# An antibody Fv against a Roseobacteraceae helix-turn-helix regulator

The starting design is an antibody Fv that sits against its target mainly through CDR-H2 and CDR-L3. The target is a helix-turn-helix transcriptional regulator from Roseobacteraceae, or possibly one domain of it. All structures and binding effects described here come from computation rather than measurement.

Target: MSTKLFWKDTPPRGKLLRPQDVVERTGLSRSQIYQMIAEERFPPFVKLSTRASALPETWLDRFIELQAERSMNSL

Starting design: VH: QVKLQQSGAEFVKAGASVKLSCKTSGYTFTKLQMHWVKQSPGQGLEWIGEINPRNGYTNYNQKFKGKATLTVDKSSSTAYMHLNSLTSEDSAVYYCTSQHDNDISWGQGTTVTVSS VL: DIELTQSPLSLPVSLGDQASISCTSSQSIGDDEFWNDLHWYLQKPGQSPKLLIYTISNRYSGVPDRFSGSGSGTDFTLKISRVEAADLGIYFCSQHGPLSVTFGGGTKLEIK

The prefixes H: and L: mark the heavy and light chains, each numbered sequentially, and unprefixed residues belong to the target. In CDR-H2, H:Glu50 hydrogen-bonds to Ser31, H:Asn52 bonds to Gln32 and the backbone of Gly27, and H:Arg54 rests against Gly27. H:Tyr57 lies over Ser31 and Gln32 and hydrogen-bonds to Gln35. In CDR-L3, the backbone of L:His96 bonds to Arg30, L:Pro98 meets Tyr34, and L:Leu99 meets Tyr34 and Gln35.

Each design is made from and compared with the reference, the best design up to that point, which is initially the starting design.

## 1. L:p.Phe34Trp

With L:p.Phe34Trp, the design ranks about level with the reference and is not retained. In CDR-L1, L:Phe34 has no stable contact, whereas tryptophan reaches Pro19, Val23 and Arg30 and bonds to Arg30 through its backbone. L:Asp37 also gains a salt bridge with Arg30. These added contacts bring no predicted advantage.

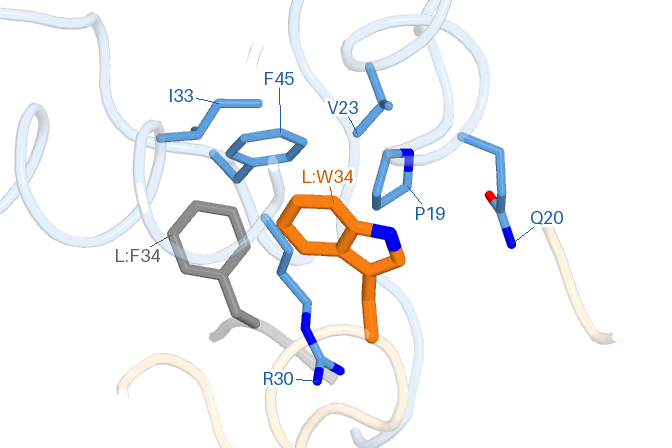
L:p.Phe34Trp near Pro19, Val23 and Arg30, with the old binder superposed on the new pose and the old side chain gray, the new one orange and target residues blue. The close-ups each come from a single predicted structure, whose polar contacts are dashed; the text counts only contacts that most of the models share.

## 2. L:p.Phe34Trp + L:p.Pro98Thr

The pair L:p.Phe34Trp + L:p.Pro98Thr is computed to be unfavorable, and the model cannot place the binder reliably. Because the tryptophan alone is neutral, suspicion falls on the threonine. L:Pro98 sets its ring against Tyr34 and may also hold CDR-L3 in shape.

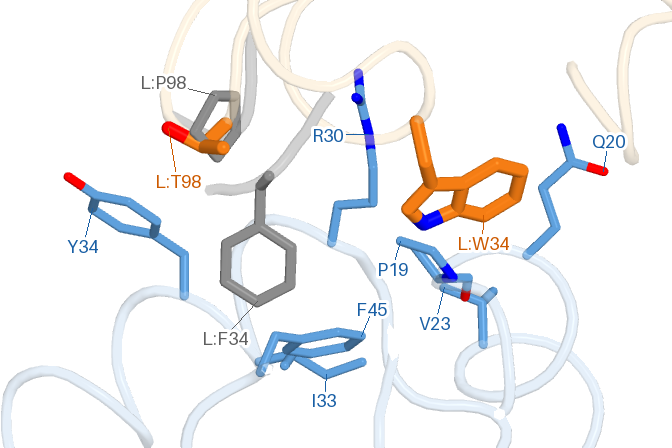
L:p.Phe34Trp + L:p.Pro98Thr overlaid on the reference pose, near Pro19, Arg30 and Tyr34.

## 3. H:p.Tyr57Phe + L:p.Glu33Tyr

Combining H:p.Tyr57Phe + L:p.Glu33Tyr leaves the ranking essentially unchanged, so the reference stands. H:Phe57 stays against Gln32 but loses the Ser31 contact and, lacking a hydroxyl, the bond to Gln35. Neither L:Glu33 nor L:Tyr33 engages the target consistently. Unless the mutations offset each other, the hydroxyl is dispensable at this stage.

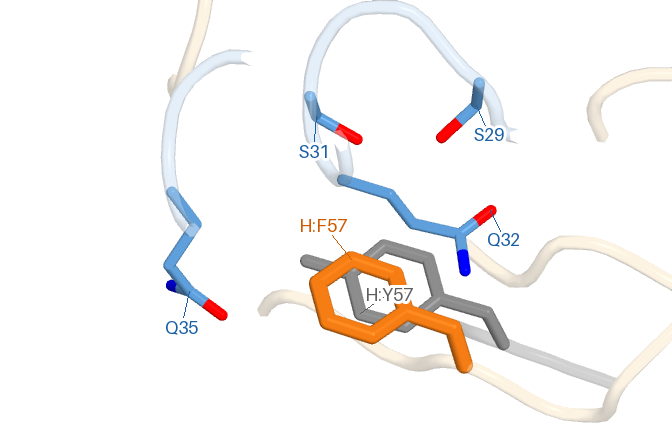
H:p.Tyr57Phe beside Ser31, Gln32 and Gln35.

## 4. L:p.Gly30Ala + L:p.Asp32Asn

The design carrying L:p.Gly30Ala + L:p.Asp32Asn is expected to bind about as well as the reference and is set aside. L:Gly30 only grazes Arg51, and L:Asp32 has no lasting contact. Both replacements brush Thr50 and Arg51, while L:Asp37 forms a salt bridge with Arg30. This loosely engaged stretch of CDR-L1 seems to tolerate conservative changes.

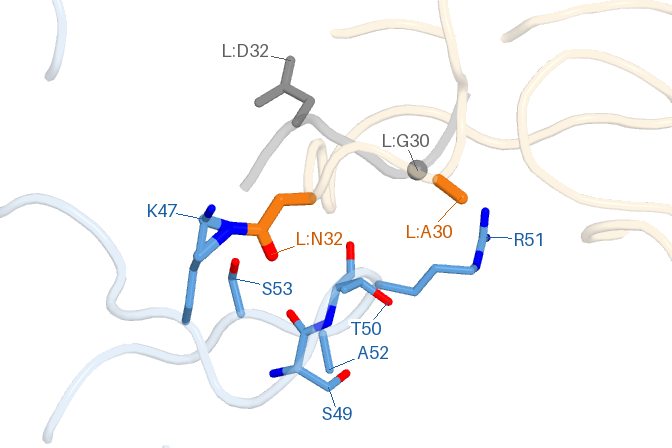
L:p.Gly30Ala + L:p.Asp32Asn near Thr50 and Arg51, with the old binder superposed on the new pose.

## 5. L:p.Trp35Met

L:p.Trp35Met ranks worse and yields no dependable model of the complex. L:Trp35 makes only glancing contact with Arg30 and Ser53, too little to explain the result. Its broad, rigid ring may support CDR-L1 in a way that flexible methionine cannot.

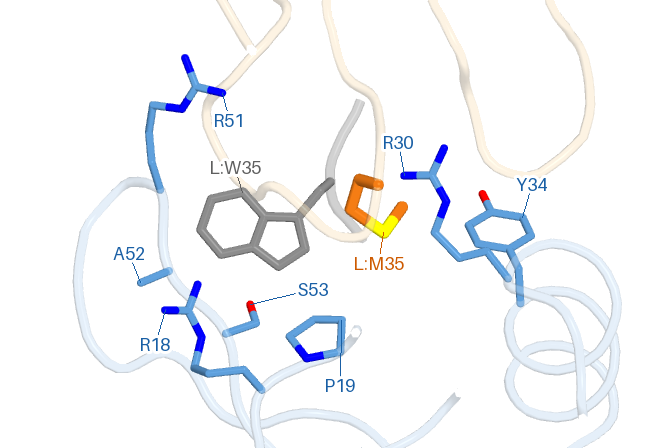
L:p.Trp35Met overlaid on the reference pose, near Arg30 and Ser53.

## 6. H:p.Asn55Gly + L:p.Asp31Val

With H:p.Asn55Gly + L:p.Asp31Val, the Fv is expected to be a weaker binder, and its placement becomes uncertain. H:Asn55 lightly touches Gly27, Leu28 and Gln32, and L:Asp31 skims Lys47. Glycine could loosen CDR-H2, and valine removes a negative charge near a lysine, but the effects cannot be separated.

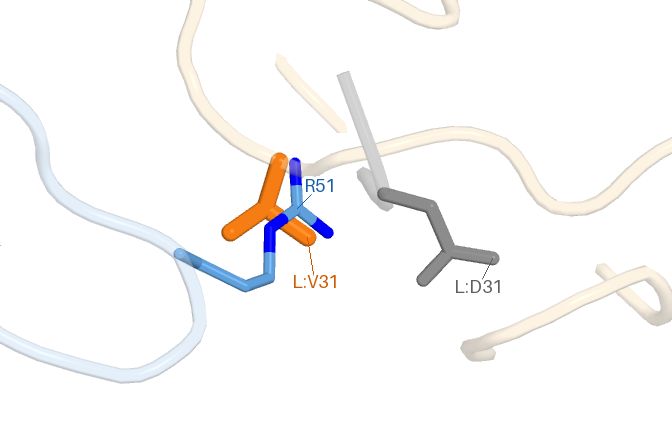
L:p.Asp31Val overlaid on the reference pose, with Arg51.

## 7. L:p.Asp32Val + L:p.Pro98Ser

The computed effect of L:p.Asp32Val + L:p.Pro98Ser is unfavorable, and no trustworthy pose emerges. L:Asp32 has no regular partner in the reference, whereas L:Pro98 lies against Tyr34. As in design 2, a small polar residue replaces the proline, which suggests that its ring matters, although the valine may also contribute.

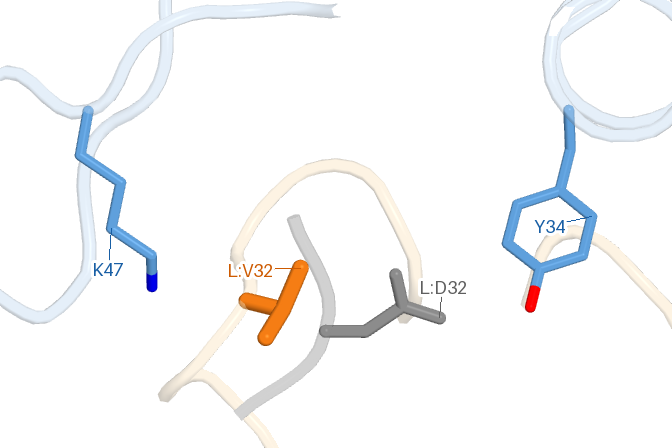
L:p.Asp32Val overlaid on the reference pose, with Tyr34 and Lys47.

## 8. H:p.Asp101Tyr + L:p.Phe34Leu

With H:p.Asp101Tyr + L:p.Phe34Leu, the Fv is expected to be a stronger binder and becomes the reference. Neither original residue holds a stable contact. In CDR-H3, H:Tyr101 now lies against Gln20 and Glu24, while L:Leu34 settles among Pro19, Phe45 and Ser53. Glu24 also gains a salt bridge from H:Lys31 and a hydrogen bond from H:His100, and L:Leu99 reaches Ser31.

Removing the aspartate plausibly eases the approach to acidic Glu24, and leucine suits the largely nonpolar patch it meets. Neither mutation can be credited alone.

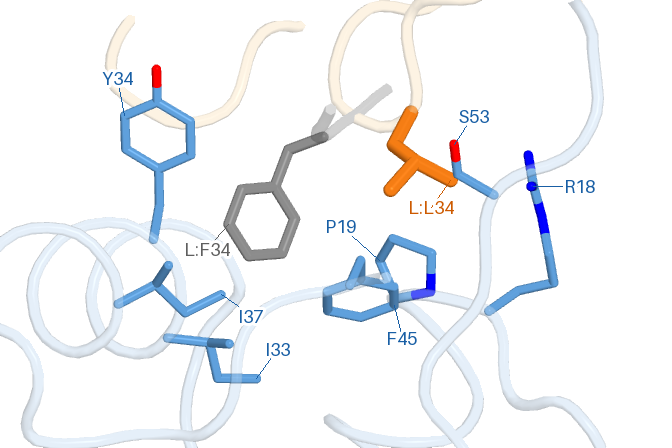
L:p.Phe34Leu among Pro19, Phe45 and Ser53.

## 9. L:p.Asp37Gly + L:p.His96Asn

L:p.Asp37Gly + L:p.His96Asn ranks far worse, leaving the binding arrangement unresolved. Both original residues face Arg30, L:Asp37 marginally and L:His96 through a backbone hydrogen bond. Asparagine could in principle keep that bond, so the cost may lie in the lost negative charge or in altered loop support.

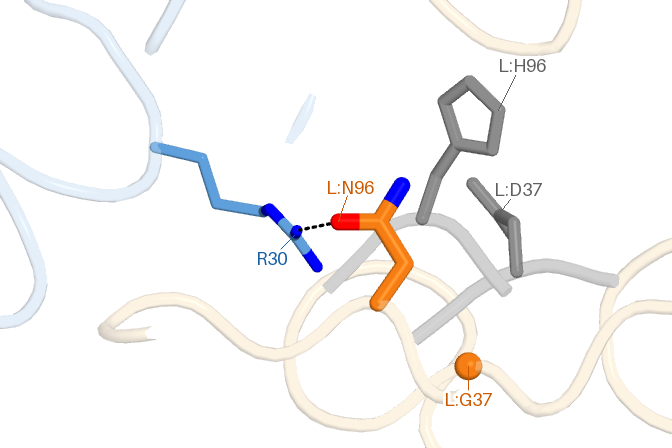
L:p.Asp37Gly + L:p.His96Asn beside Arg30.

## 10. H:p.Asn59Ser + L:p.Leu34Phe

Introducing H:p.Asn59Ser + L:p.Leu34Phe is computed to be unfavorable. The shorter H:Ser59 loses the asparagine's contact with Ser31. L:Phe34 keeps Pro19 but leaves Phe45 and Ser53 for Val23 and Arg30, taking up a backbone bond to Arg30. L:Trp35 loses its own bond to Arg30 and its contact with Pro19, and H:His100 releases Glu24, though some contacts form elsewhere. The phenyl ring may be displacing the neighboring tryptophan.

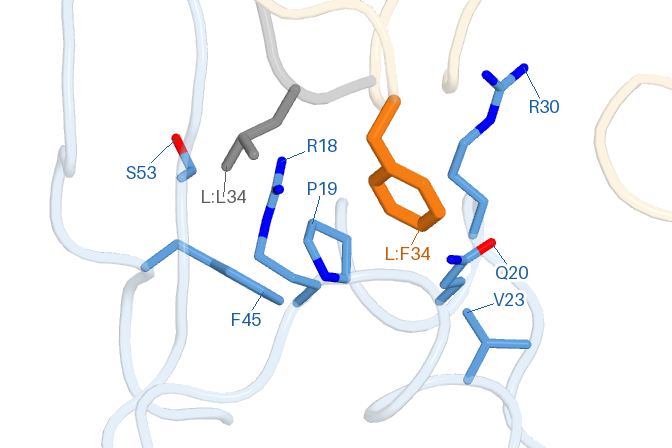
L:p.Leu34Phe with Pro19, Val23, Arg30 and Phe45.

## 11. L:p.Leu34Tyr + L:p.Gly97Ser

The design with L:p.Leu34Tyr + L:p.Gly97Ser ranks worse. L:Tyr34 gives up the leucine's patch and merely brushes the target's Arg30 and Tyr34. L:Ser97, like the glycine, grazes Arg30, and L:Leu99 loses Ser31. New links from H:Tyr101 to Asp21 and from L:Asp37 to Arg30 do not compensate. The aromatic ring again misses Phe45, although the serine may share responsibility.

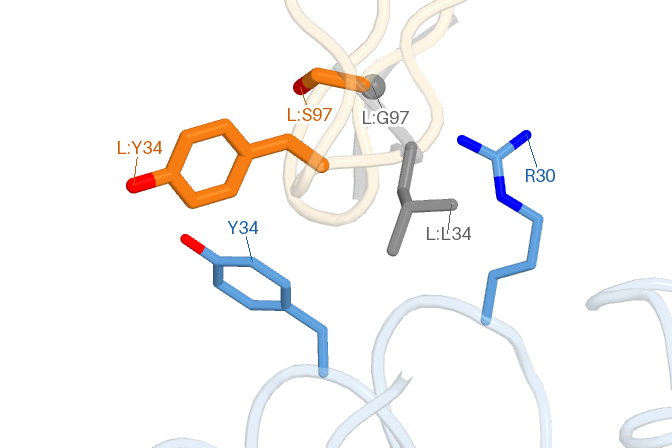
L:p.Leu34Tyr + L:p.Gly97Ser near Arg30 and Tyr34, with the old binder superposed on the new pose.

## 12. L:p.Glu33Arg

L:p.Glu33Arg is computed to be favorable and is carried into a new reference. Where the glutamate has no stable contact, L:Arg33 bonds to Arg18 through its backbone, as L:Asp32 now does too. L:Asp32 also meets Arg51 and H:Tyr101 bonds to Asp21, while H:Asn59 leaves Ser31. The arginine side chain has no evident partner, so the charge reversal may act indirectly, perhaps by reshaping an acidic stretch of CDR-L1.

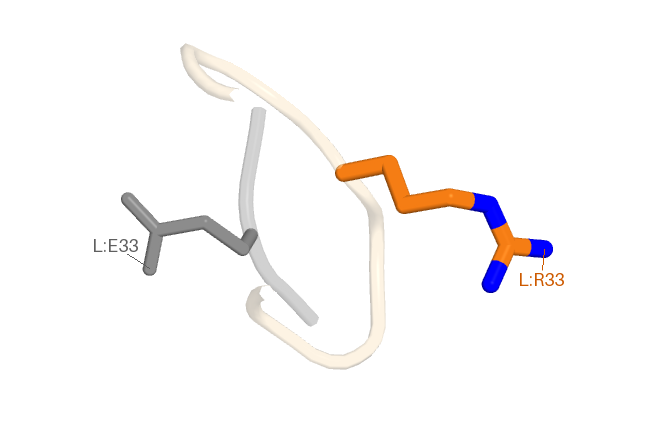
L:p.Glu33Arg, with no target residue near enough to be drawn.

## 13. L:p.Asp32Phe

L:p.Asp32Phe is expected to give a weaker binder. The aspartate contacts Arg51 and hydrogen-bonds to Ser53 and, by its backbone, to Arg18. Phenylalanine spreads across Lys47 and Thr50 through Ser53, making backbone bonds to Thr50 and Ser53. However, the loop lets go of Arg18, and L:Leu34 loses Pro19 and Phe45. A broader contact at one position seems to come at its neighbors' expense.

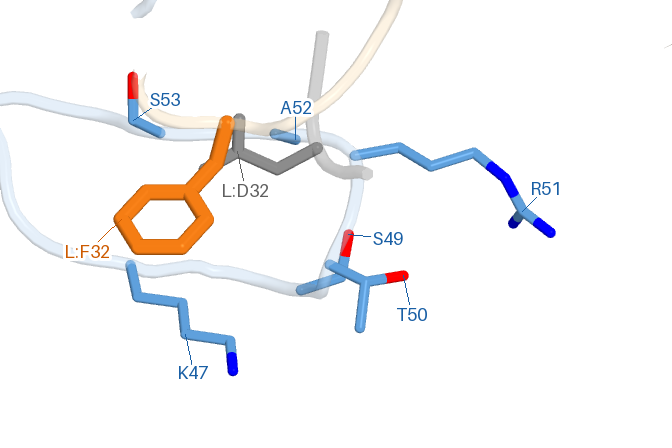
L:p.Asp32Phe near Lys47, Thr50, Arg51 and Ser53, with the old binder superposed on the new pose.

## 14. L:p.Asp32Ser + L:p.Gly97Ser

Together, L:p.Asp32Ser + L:p.Gly97Ser rank far worse. L:Ser32 bonds to the backbones of Ser49 and Thr50 and lies along Arg51 through Ser53, while L:Ser97 remains marginal at Arg30. Again the Arg18 bonds vanish and L:Leu34 leaves Pro19 and Phe45. Since large and small replacements share these losses, the aspartate probably helps position the loop in this reference. L:p.Gly97Ser may add to the penalty.

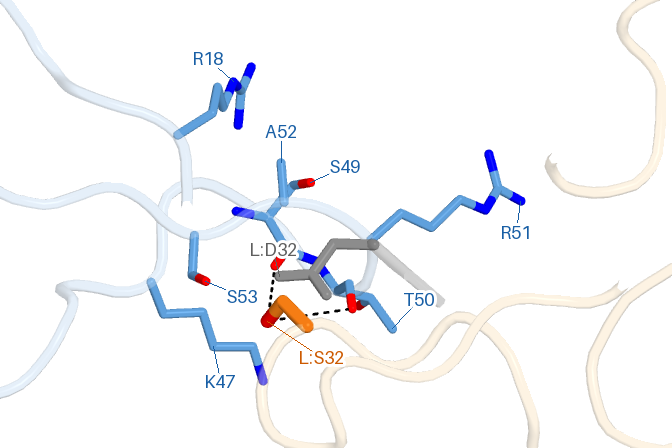
L:p.Asp32Ser with Arg18, Ser49, Thr50 and Ser53.

## 15. H:p.Tyr57Arg

With H:p.Tyr57Arg, the Fv is expected to be a much weaker binder and cannot be positioned with confidence. H:Tyr57 rests on Gln32 and bonds to Gln35. Arginine can also donate hydrogen bonds, but it is charged and flexible. Given the tolerance of phenylalanine in design 3, the six-membered ring is the likelier requirement.

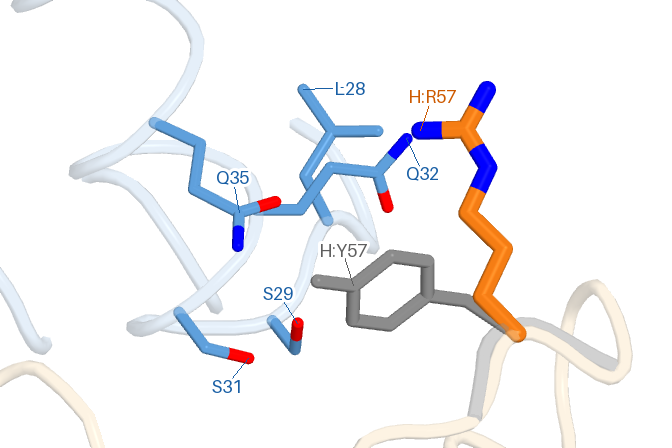
H:p.Tyr57Arg overlaid on the reference pose, near Gln32 and Gln35.

## 16. H:p.Thr28Pro + L:p.Val101Ile

The pair H:p.Thr28Pro + L:p.Val101Ile ranks better and becomes the reference. Neither position, in CDR-H1 and CDR-L3 respectively, has a persistent target contact before or after mutation, yet H:Gln33 and H:Asn52 gain hydrogen bonds to Ser29. Proline may stiffen its loop and isoleucine may improve internal packing, but the contacts establish neither explanation.

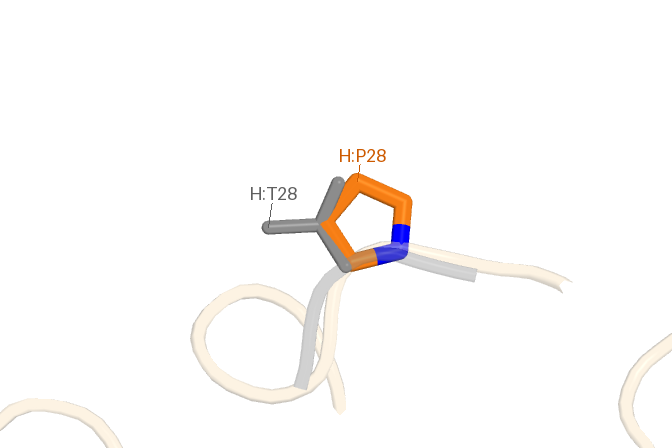
H:p.Thr28Pro, with no target residue within drawing range.

## 17. H:p.Tyr101Lys + L:p.Leu34Phe

H:p.Tyr101Lys + L:p.Leu34Phe is computed to be strongly unfavorable. H:Tyr101 covers Gln20 and Glu24 and bonds to Asp21 and, through its backbone, to Gln20. Lysine only skims Glu24, despite its complementary charge. L:Phe34 again shifts from Phe45 and Ser53 toward Val23 and Arg30. The salt bridge of H:Lys31 and the bonds to Ser29 disappear, although L:His96 regains Arg30. Charge alone appears a poor substitute for the tyrosine, but both mutations may contribute.

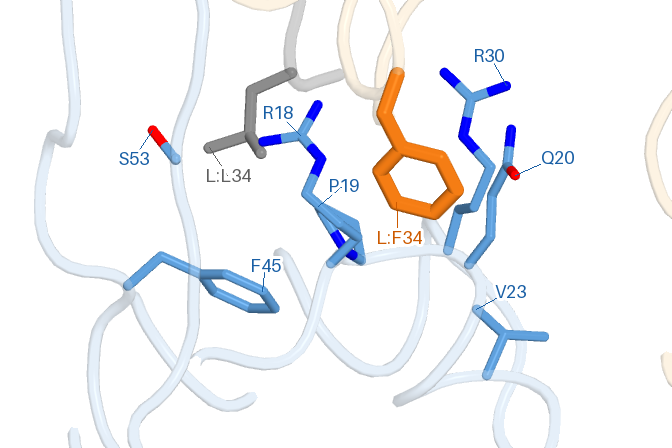
L:p.Leu34Phe with Pro19, Gln20, Val23, Arg30 and Phe45.

## 18. H:p.Tyr57Trp

With H:p.Tyr57Trp, the design ranks worse. The tyrosine now lies against Ser29 and Gln32 and hydrogen-bonds to Ser31 and Gln35, whereas tryptophan keeps only the Gln32 contact. Phenylalanine retains just as little in design 3 without an evident penalty, so the indole's bulk may be responsible, or the hydroxyl may matter more in this reference.

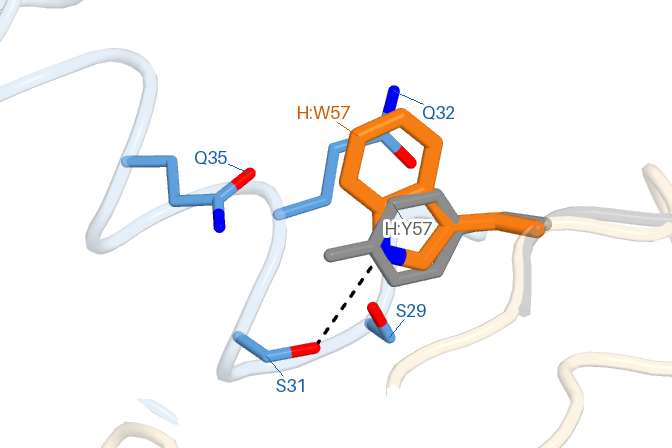
H:p.Tyr57Trp beside Ser29, Ser31, Gln32 and Gln35.

## The final design and what the target favors

Design 16 is the best overall, carrying H:p.Thr28Pro + H:p.Asp101Tyr + L:p.Glu33Arg + L:p.Phe34Leu + L:p.Val101Ile. It ranks far better than the starting design, and its interface is predicted with moderate confidence.

Final design: VH: QVKLQQSGAEFVKAGASVKLSCKTSGYPFTKLQMHWVKQSPGQGLEWIGEINPRNGYTNYNQKFKGKATLTVDKSSSTAYMHLNSLTSEDSAVYYCTSQHYNDISWGQGTTVTVSS VL: DIELTQSPLSLPVSLGDQASISCTSSQSIGDDRLWNDLHWYLQKPGQSPKLLIYTISNRYSGVPDRFSGSGSGTDFTLKISRVEAADLGIYFCSQHGPLSITFGGGTKLEIK

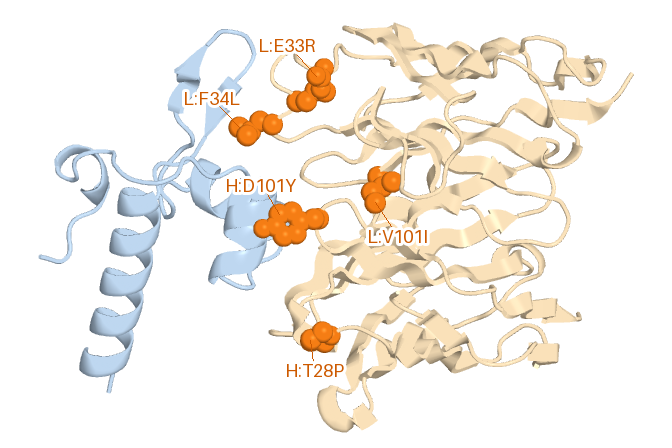
The final complex, with the target pale blue, the binder pale orange and side chains that differ from the start as orange spheres.

Along Gln20, Asp21 and Glu24, the predictions favor an aromatic hydrogen-bond donor, H:Tyr101, supported by H:Lys31 and H:His100 at Glu24. From Gly27 to Gln35, they favor the polar network of H:Gln33, H:Glu50, H:Asn52 and H:Asn55, together with a six-membered ring at H:57, preferably tyrosine.

On the light chain, the favored design places aliphatic L:Leu34 against Pro19 and Phe45, beside the broad ring of L:Trp35, which spans Pro19, Arg30, Ile33, Tyr34, Ile37 and Phe45. L:Pro98 and L:Leu99 give Tyr34 nonpolar partners. L:Asp32 bonds to Ser53 and shares a backbone hold on Arg18 with L:Arg33, while the backbones of L:Trp35 and L:Gly97 hold Arg30.

The predictions disfavor arginine or tryptophan at H:57, methionine at L:35 and phenylalanine at L:32. On the less certain evidence of paired mutations, they also argue against lysine at H:101, returning an aromatic to L:34, and replacing L:Gly97, L:Pro98 or the L:Asp37 and L:His96 pair. Above all, they favor side chains that preserve their neighbors' contacts over those that only extend their own.